# Mutating a nanobody against KhpA

The target is the RNA-binding protein KhpA from Candidatus Levybacteria: MKDKLVTLVKSIVEQEDKVEVEESSEGGVVNLTIKVDPEEIGKVIGKGGKVIKSLRNVMKIAAMKQNIKVFVNLAENPQ

The starting binder is a nanobody, numbered sequentially along its chain: QVQLVESGGGLVQPGRSLRLSCAASGYLFRYYGMAWYRQAPGKQRELVASIDFDGDTGYADSVKGRFTISRDNGKNTVYLQMNSLKPEDTAVYYCNVNFSEYWGQGTQVTVSS

This is the structural model for those sequences.
Amino acid sequence: MKDKLVTLVKSIVEQEDKVEVEESSEGGVVNLTIKVDPEEIGKVIGKGGKVIKSLRNVMKIAAMKQNIKVFVNLAENPQ
Amino acid sequence: QVQLVESGGGLVQPGRSLRLSCAASGYLFRYYGMAWYRQAPGKQRELVASIDFDGDTGYADSVKGRFTISRDNGKNTVYLQMNSLKPEDTAVYYCNVNFSEYWGQGTQVTVSS
Repeated sequence: MKDKLVTLVKSIVEQEDKVEVEESSEGGVVNLTIKVDPEEIGKVIGKGGKVIKSLRNVMKIAAMKQNIKVFVNLAENPQ
Repeated sequence: QVQLVESGGGLVQPGRSLRLSCAASGYLFRYYGMAWYRQAPGKQRELVASIDFDGDTGYADSVKGRFTISRDNGKNTVYLQMNSLKPEDTAVYYCNVNFSEYWGQGTQVTVSS
């Protein structure tokens, strides 16, 4: 799961070397947490959240094929 | 200055219901998941329920069918509806921005006859 999300996020940002995805499982959910250059968080969110919602929807479809539930998260750096 | 403030705890009899609220501020609430954890005396904190930024949910087996997590992005608030409460649900309940260092202060829930 995380390698797919890394590939997608790298296609969105310019600083590809700073893209990381952490994967953890808790409460029956696989959590994928995106880390990017802080200056590029806005690209990952997109206007009106459209980019992050698209990433979530693609990953949920991929997760259904494996019978897992997935959440797509941003690594929080509070502003 | 992420701030999370839980409320709605109290003392109730077994079989009753409570609704917990977690008011969030200081960050872009609508793009982050939230979770409820609980900790009983002498036990490790455990995940109770989680909700992603777009409203999909997950639950611990011990609460499935009895507890419902929800969110209101207009109020920056996450709720935990707790039905059919049991003495085993007695704990301090904490909200958390999903998988972060940001926690609320907790609210005590006590289920006792």

All structures and binding outcomes here are computer predictions, not measurements.

1. Binder N98, in CDR3, grazes the target's strand residues N31, F71 and N73. Does the N98D variant hold the target as well as the starting design? No, it is predicted to hold far less well. The model cannot place it reliably, perhaps because a negative charge is costly in this partly sheltered spot. The starting design remains the parent sequence.

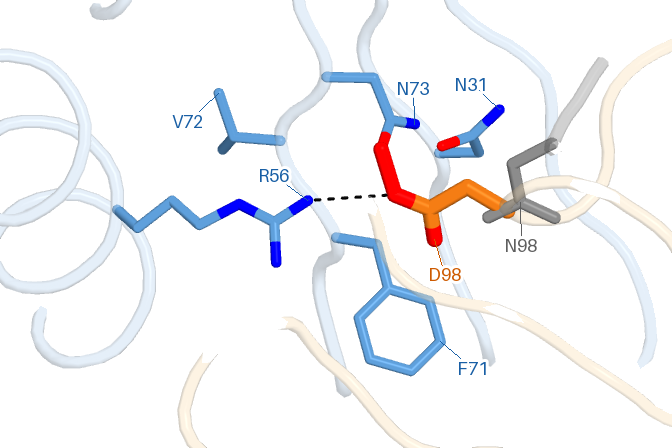
N98D near target N31, F71 and N73, with the old side chain gray, the new one orange and target residues blue. Here and below, any dashes link polar atoms that lie close in one sampled model; some don't hold up in repeat predictions, and the text doesn't count them.

2. Binder Y32, in CDR1, rests against target L74 and E76, while F99, in CDR3, meets target E26 and N31. Were the binder to carry Y32F and F99L, how would it fare? Likely far worse, with no dependable binding position. A hydroxyl and an aromatic ring disappear together, so neither loss can be singled out. Both mutations are dropped.

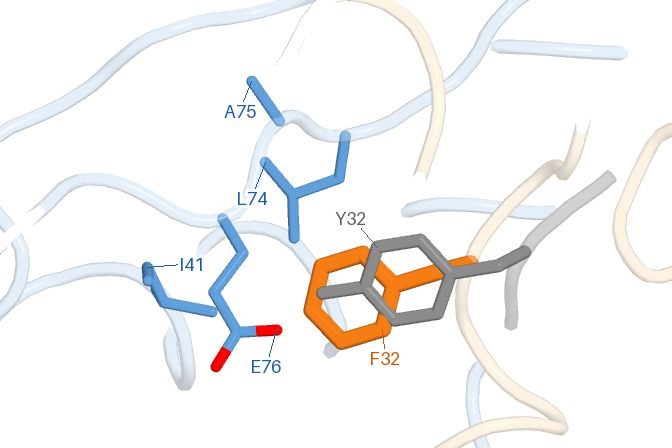
Y32F with target I41, L74, A75 and E76.

3. Y32D replaces the same binder tyrosine beside target L74 and E76. Does predicted binding go up, down or stay flat? Sharply down, and the mutation is discarded. No convincing complex emerges. Aspartate plausibly offers little to greasy L74 while repelling E76.

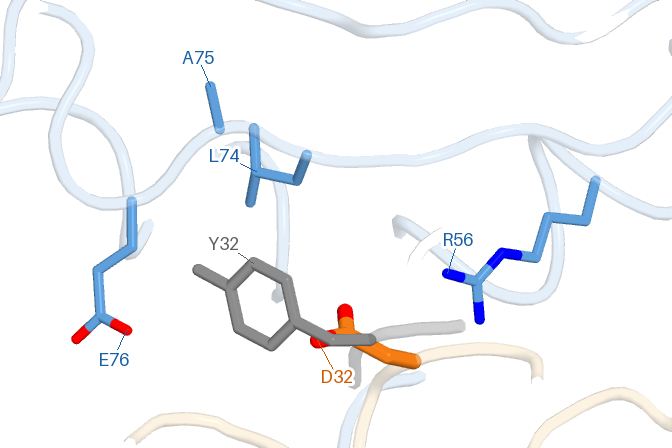
Y32D with target L74, A75 and E76.

4. With Y32M in place of that ring against target L74 and E76, does the binder hold on as well as before? Yes, and even better, the model predicts, so this becomes the parent sequence. M32 lies against E76. Binder L28 gains target I41 and binder Y31 gains target I52, although binder R30 nears the like-charged target K53. A flexible, unbranched side chain may let CDR1 settle more closely.

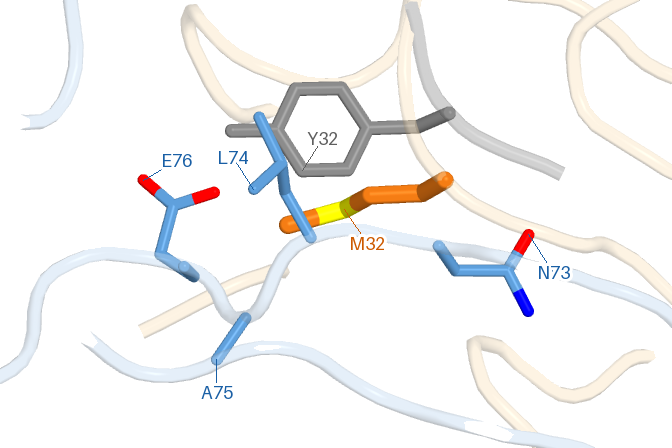
Y32M with target N73, L74, A75 and E76.

5. Binder M32 now touches target E76. How would M32L fare against the parent sequence? Likely far worse, so methionine stays. The variant's placement is uncertain. Since leucine is also hydrophobic, shape probably matters here: its branch may not fit where methionine or a flat tyrosine ring can.

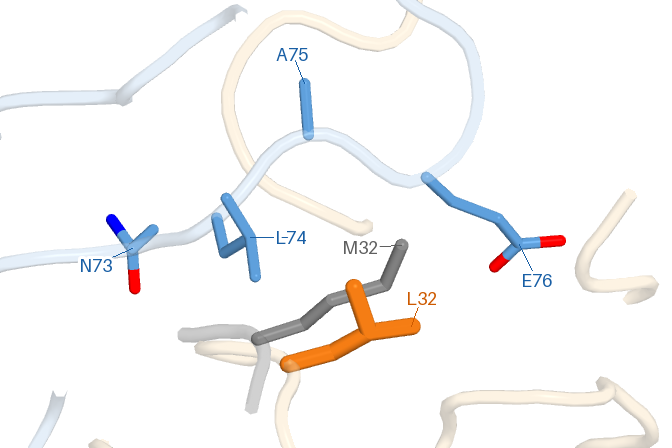
M32L with target N73, L74, A75 and E76.

6. Binder D52, in CDR2, forms salt bridges with R56 and K60 on the target's helix and touches target F71. Is predicted binding up, down or flat with D52I? Far down, and D52 is retained. The model finds no trustworthy arrangement. Isoleucine might suit F71, but it cannot pair with the two positive charges, which probably matter more.

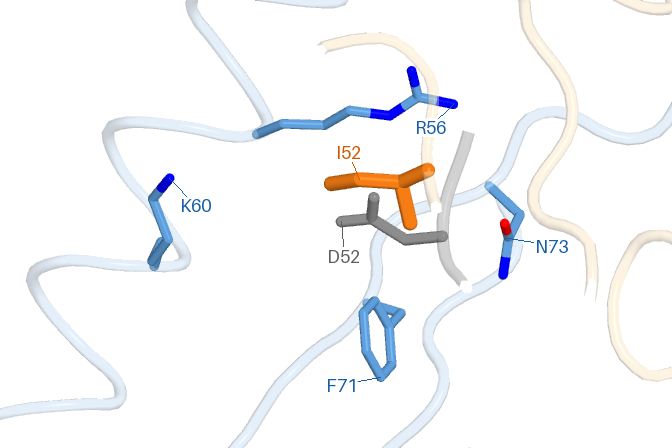
D52I with target R56, K60, F71 and N73.

7. Binder Y31, in CDR1, nestles against target I45, I52 and L74 and makes a backbone-to-backbone hydrogen bond with L74. Does the Y31V variant keep its hold? No, its predicted hold is much weaker, and the mutation is set aside. The complex is poorly defined. Valine is probably too short to span this hydrophobic patch.

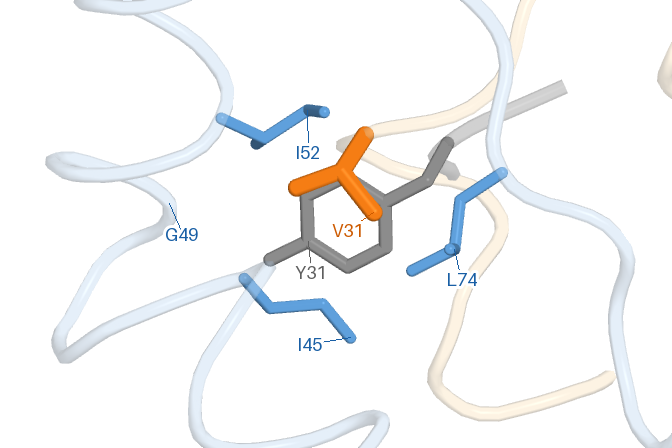
Y31V with target I45, G49, I52 and L74.

8. Binder Y27, in CDR1, brushes target E76, while F53, in CDR2, lies against target I52, K53, R56 and V72. How would a binder with Y27V and F53V fare? Likely much worse, with no clear docking position, so neither is kept. F53's broader contact makes it the natural suspect, but the paired change cannot establish that.

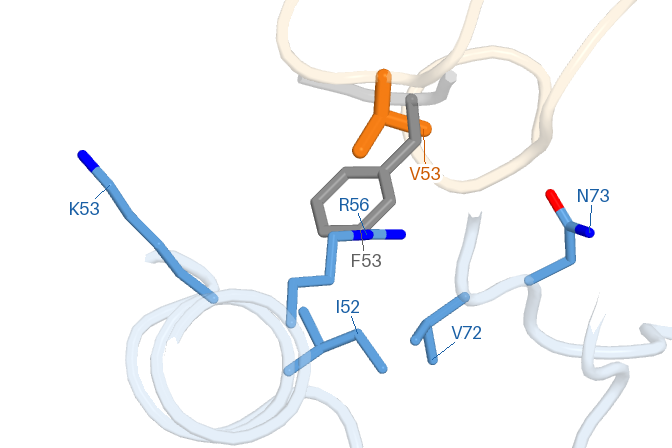
F53V with target I52, K53, R56, V72 and N73.

9. F53E alone replaces the binder ring lying among target I52, K53, R56 and V72. Up, down or flat? Predicted binding falls steeply, and the parent sequence stands. No reliable complex forms in the model. Despite the nearby positive charges, this site seems to need a nonpolar surface against I52, V72 and the carbon stems of K53 and R56.

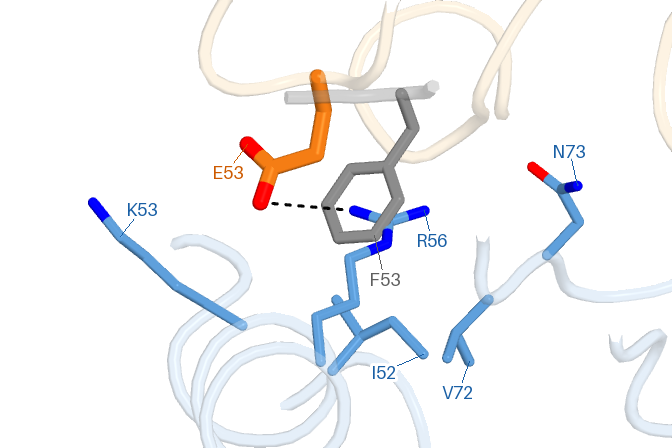
F53E with target I52, K53, R56, V72 and N73.

10. Binder G33, in CDR1, hydrogen-bonds through its backbone to target N73. Does the G33Q variant hold on equally well? No, it is expected to do far worse, so glycine stays. The model cannot settle on a binding position. With the backbone so close to the target's strand, there may be no room for glutamine.

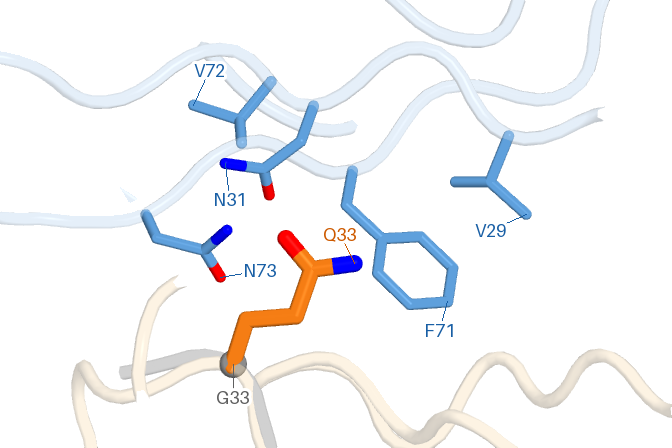
G33Q, laid onto the parent sequence's pose, with target N31, F71, V72 and N73.

11. Binder G58, in CDR2, has no lasting target contact, and F99 now rests against target N31. Were the binder to carry G58A and F99M, how would it compare? Likely better, and both enter the parent sequence. A58 lightly touches target V29, K69 and F71, M99 keeps N31, and binder D54 gains target K53. The added methyl may fill a small gap, or methionine may fit the strands more easily; this round cannot separate the two.

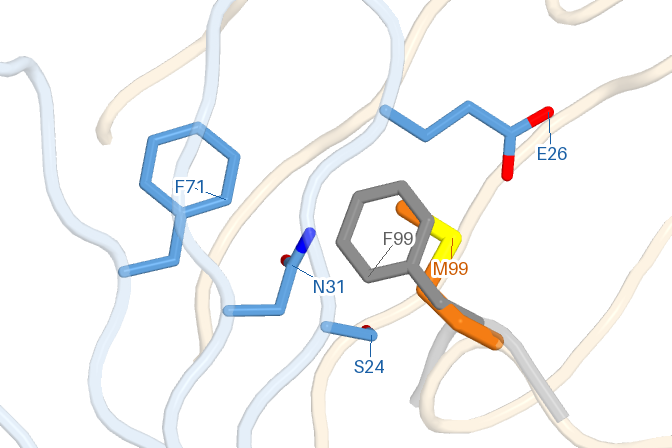
F99M with target S24, E26, N31 and F71.

12. Binder Y31 covers target I45, I52 and L74, while S50, in CDR2, just reaches target F71. Which way do Y31L and S50Y together move predicted binding? Far down, and both are discarded. L31 keeps I45, L74 and the backbone bond but loses I52. Y50 hydrogen-bonds to target N31 and N73 and leans on F71, and binder L28 and L47 also gain contacts. However, binder Y37 loses target E26, and binder D52 stops pressing against target R56. The smaller leucine, the bulkier tyrosine or both may shift the fit, so new contacts need not mean improvement.

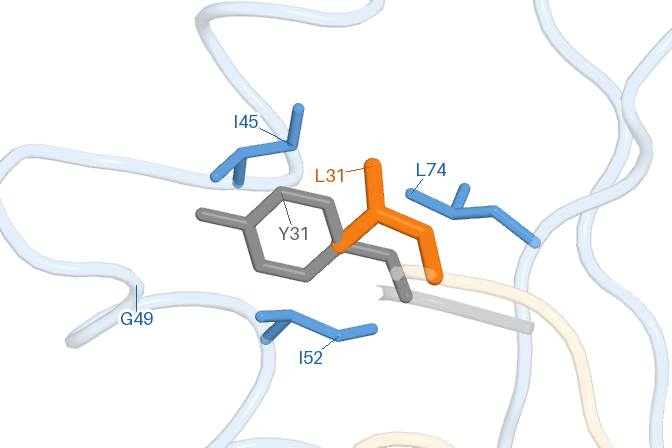
Y31L with target I45, G49, I52 and L74.

13. Binder D54, in CDR2, touches target K53 and R56, forming a salt bridge with R56. Does the D54E variant hold on as well? Yes, about as well by prediction, and the parent sequence is unchanged. E54 touches both residues but bridges to K53 instead. Binder Y31 gains target G49, while binder D52 and D56 lose some packing. Either acid apparently finds a positive partner here.

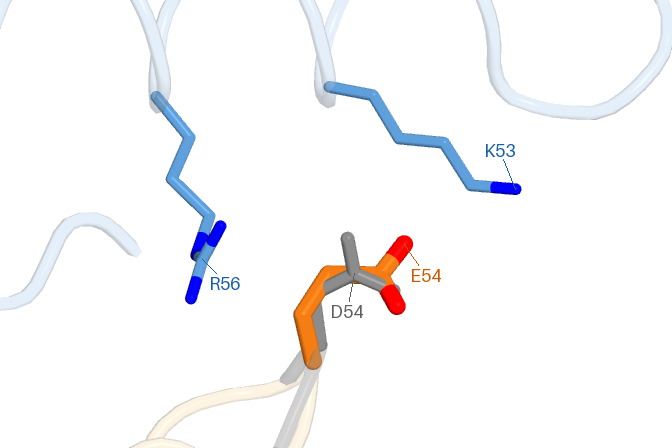
D54E with target K53 and R56.

14. Binder I51, in CDR2, skims target F71, and M99 sits against target N31. How would I51Y with M99L fare? Likely far worse, so neither is carried forward. The model gives no credible placement. Position 51 usually points into a nanobody's core, where tyrosine could crowd the fold. Leucine at 99 also appeared in round 2, but it is never tested alone.

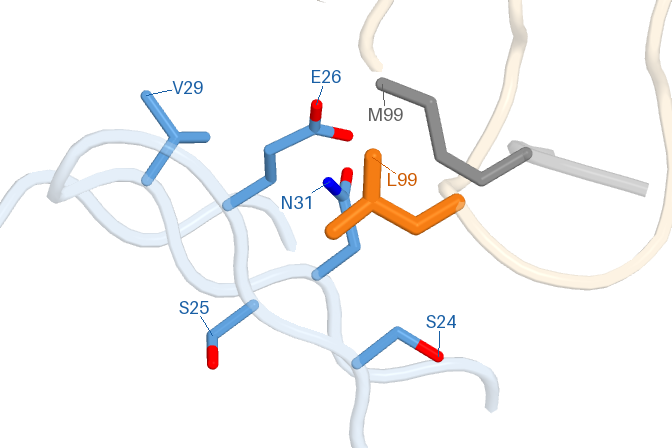
M99L with target S24, E26, V29 and N31.

15. Binder F53 contacts target I52, K53, R56 and V72, with a backbone hydrogen bond to N73. Binder D56, also in CDR2, touches target F71 and forms salt bridges with K60 and K69. Is predicted binding up, down or flat with F53Y and D56N? Steeply down, and both are dropped. The variant has no well-defined position. Burying a hydroxyl, removing a paired charge or both could be responsible.

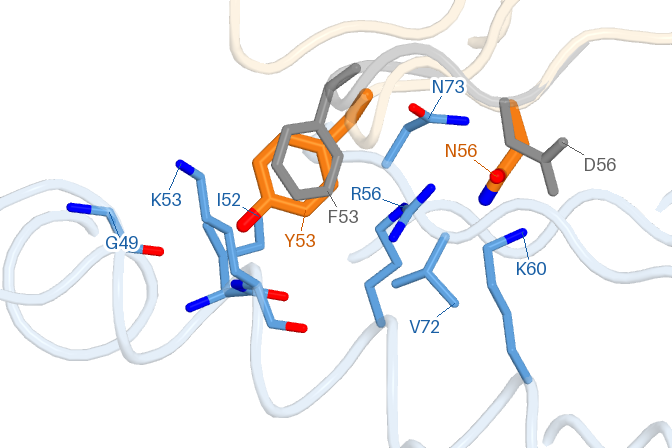
F53Y and D56N, laid onto the parent sequence's pose, with target I52, K53, R56 and K60.

16. Binder L28, in CDR1, lies against target I41 and L74. Does the L28I variant hold the target as well? Yes, it is predicted to hold better, and it becomes the parent sequence. I28 only brushes target E76, but binder Y27 now rests against E76 and hydrogen-bonds to its backbone, and binder R30 forms a salt bridge with it. Binder V2 and M32 lose E76, and Y31 loses its packing against target L74. The gain probably comes from repositioning CDR1 rather than from isoleucine's own contacts.

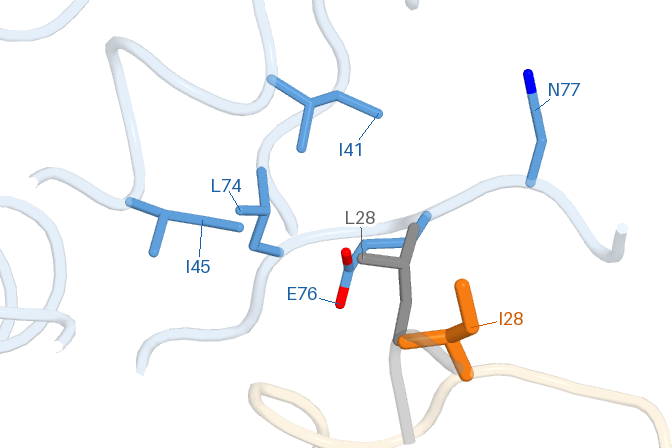
L28I with target I41, L74, E76 and N77.

The best design carries L28I, Y32M, G58A and F99M, and is predicted to bind far better than the start, with a confidently modelled interface: QVQLVESGGGLVQPGRSLRLSCAASGYIFRYMGMAWYRQAPGKQRELVASIDFDGDTAYADSVKGRFTISRDNGKNTVYLQMNSLKPEDTAVYYCNVNMSEYWGQGTQVTVSS

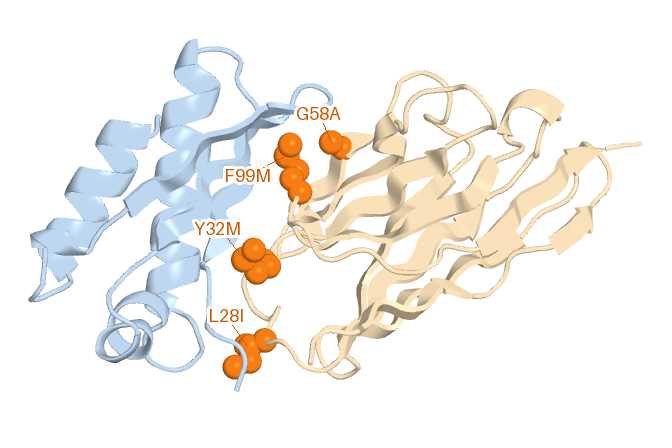
The final complex, with the target pale blue, the binder pale orange and side chains that differ from the start as orange spheres.

What does KhpA want from a binder? The predictions favor acids at binder positions 52, 54 and 56, facing target R56, K60 and K69. Position 54 accepts either aspartate or glutamate, while the charge at 56 is only tested alongside another mutation. They also favor aromatic rings at Y31, over target I45 and I52, and at F53, against target I52, V72 and the stems of K53 and R56.

Along the target's strands, the favored design uses G33 and neutral N98 near N73, flexible M32 against N73 and L74, and backbone hydrogen bonds from Y31, G33 and T57. A58 and M99 are supported only as a pair. At the edges, I28 appears to help Y27 and R30 engage target E76, while framework Y37 and L47 meet target E26.

The predictions argue against acids at binder positions 32, 53 and 98, leucine at 32, valine at 31, glutamine's bulk at 33, and trading the charge at 52 for a hydrophobic side chain.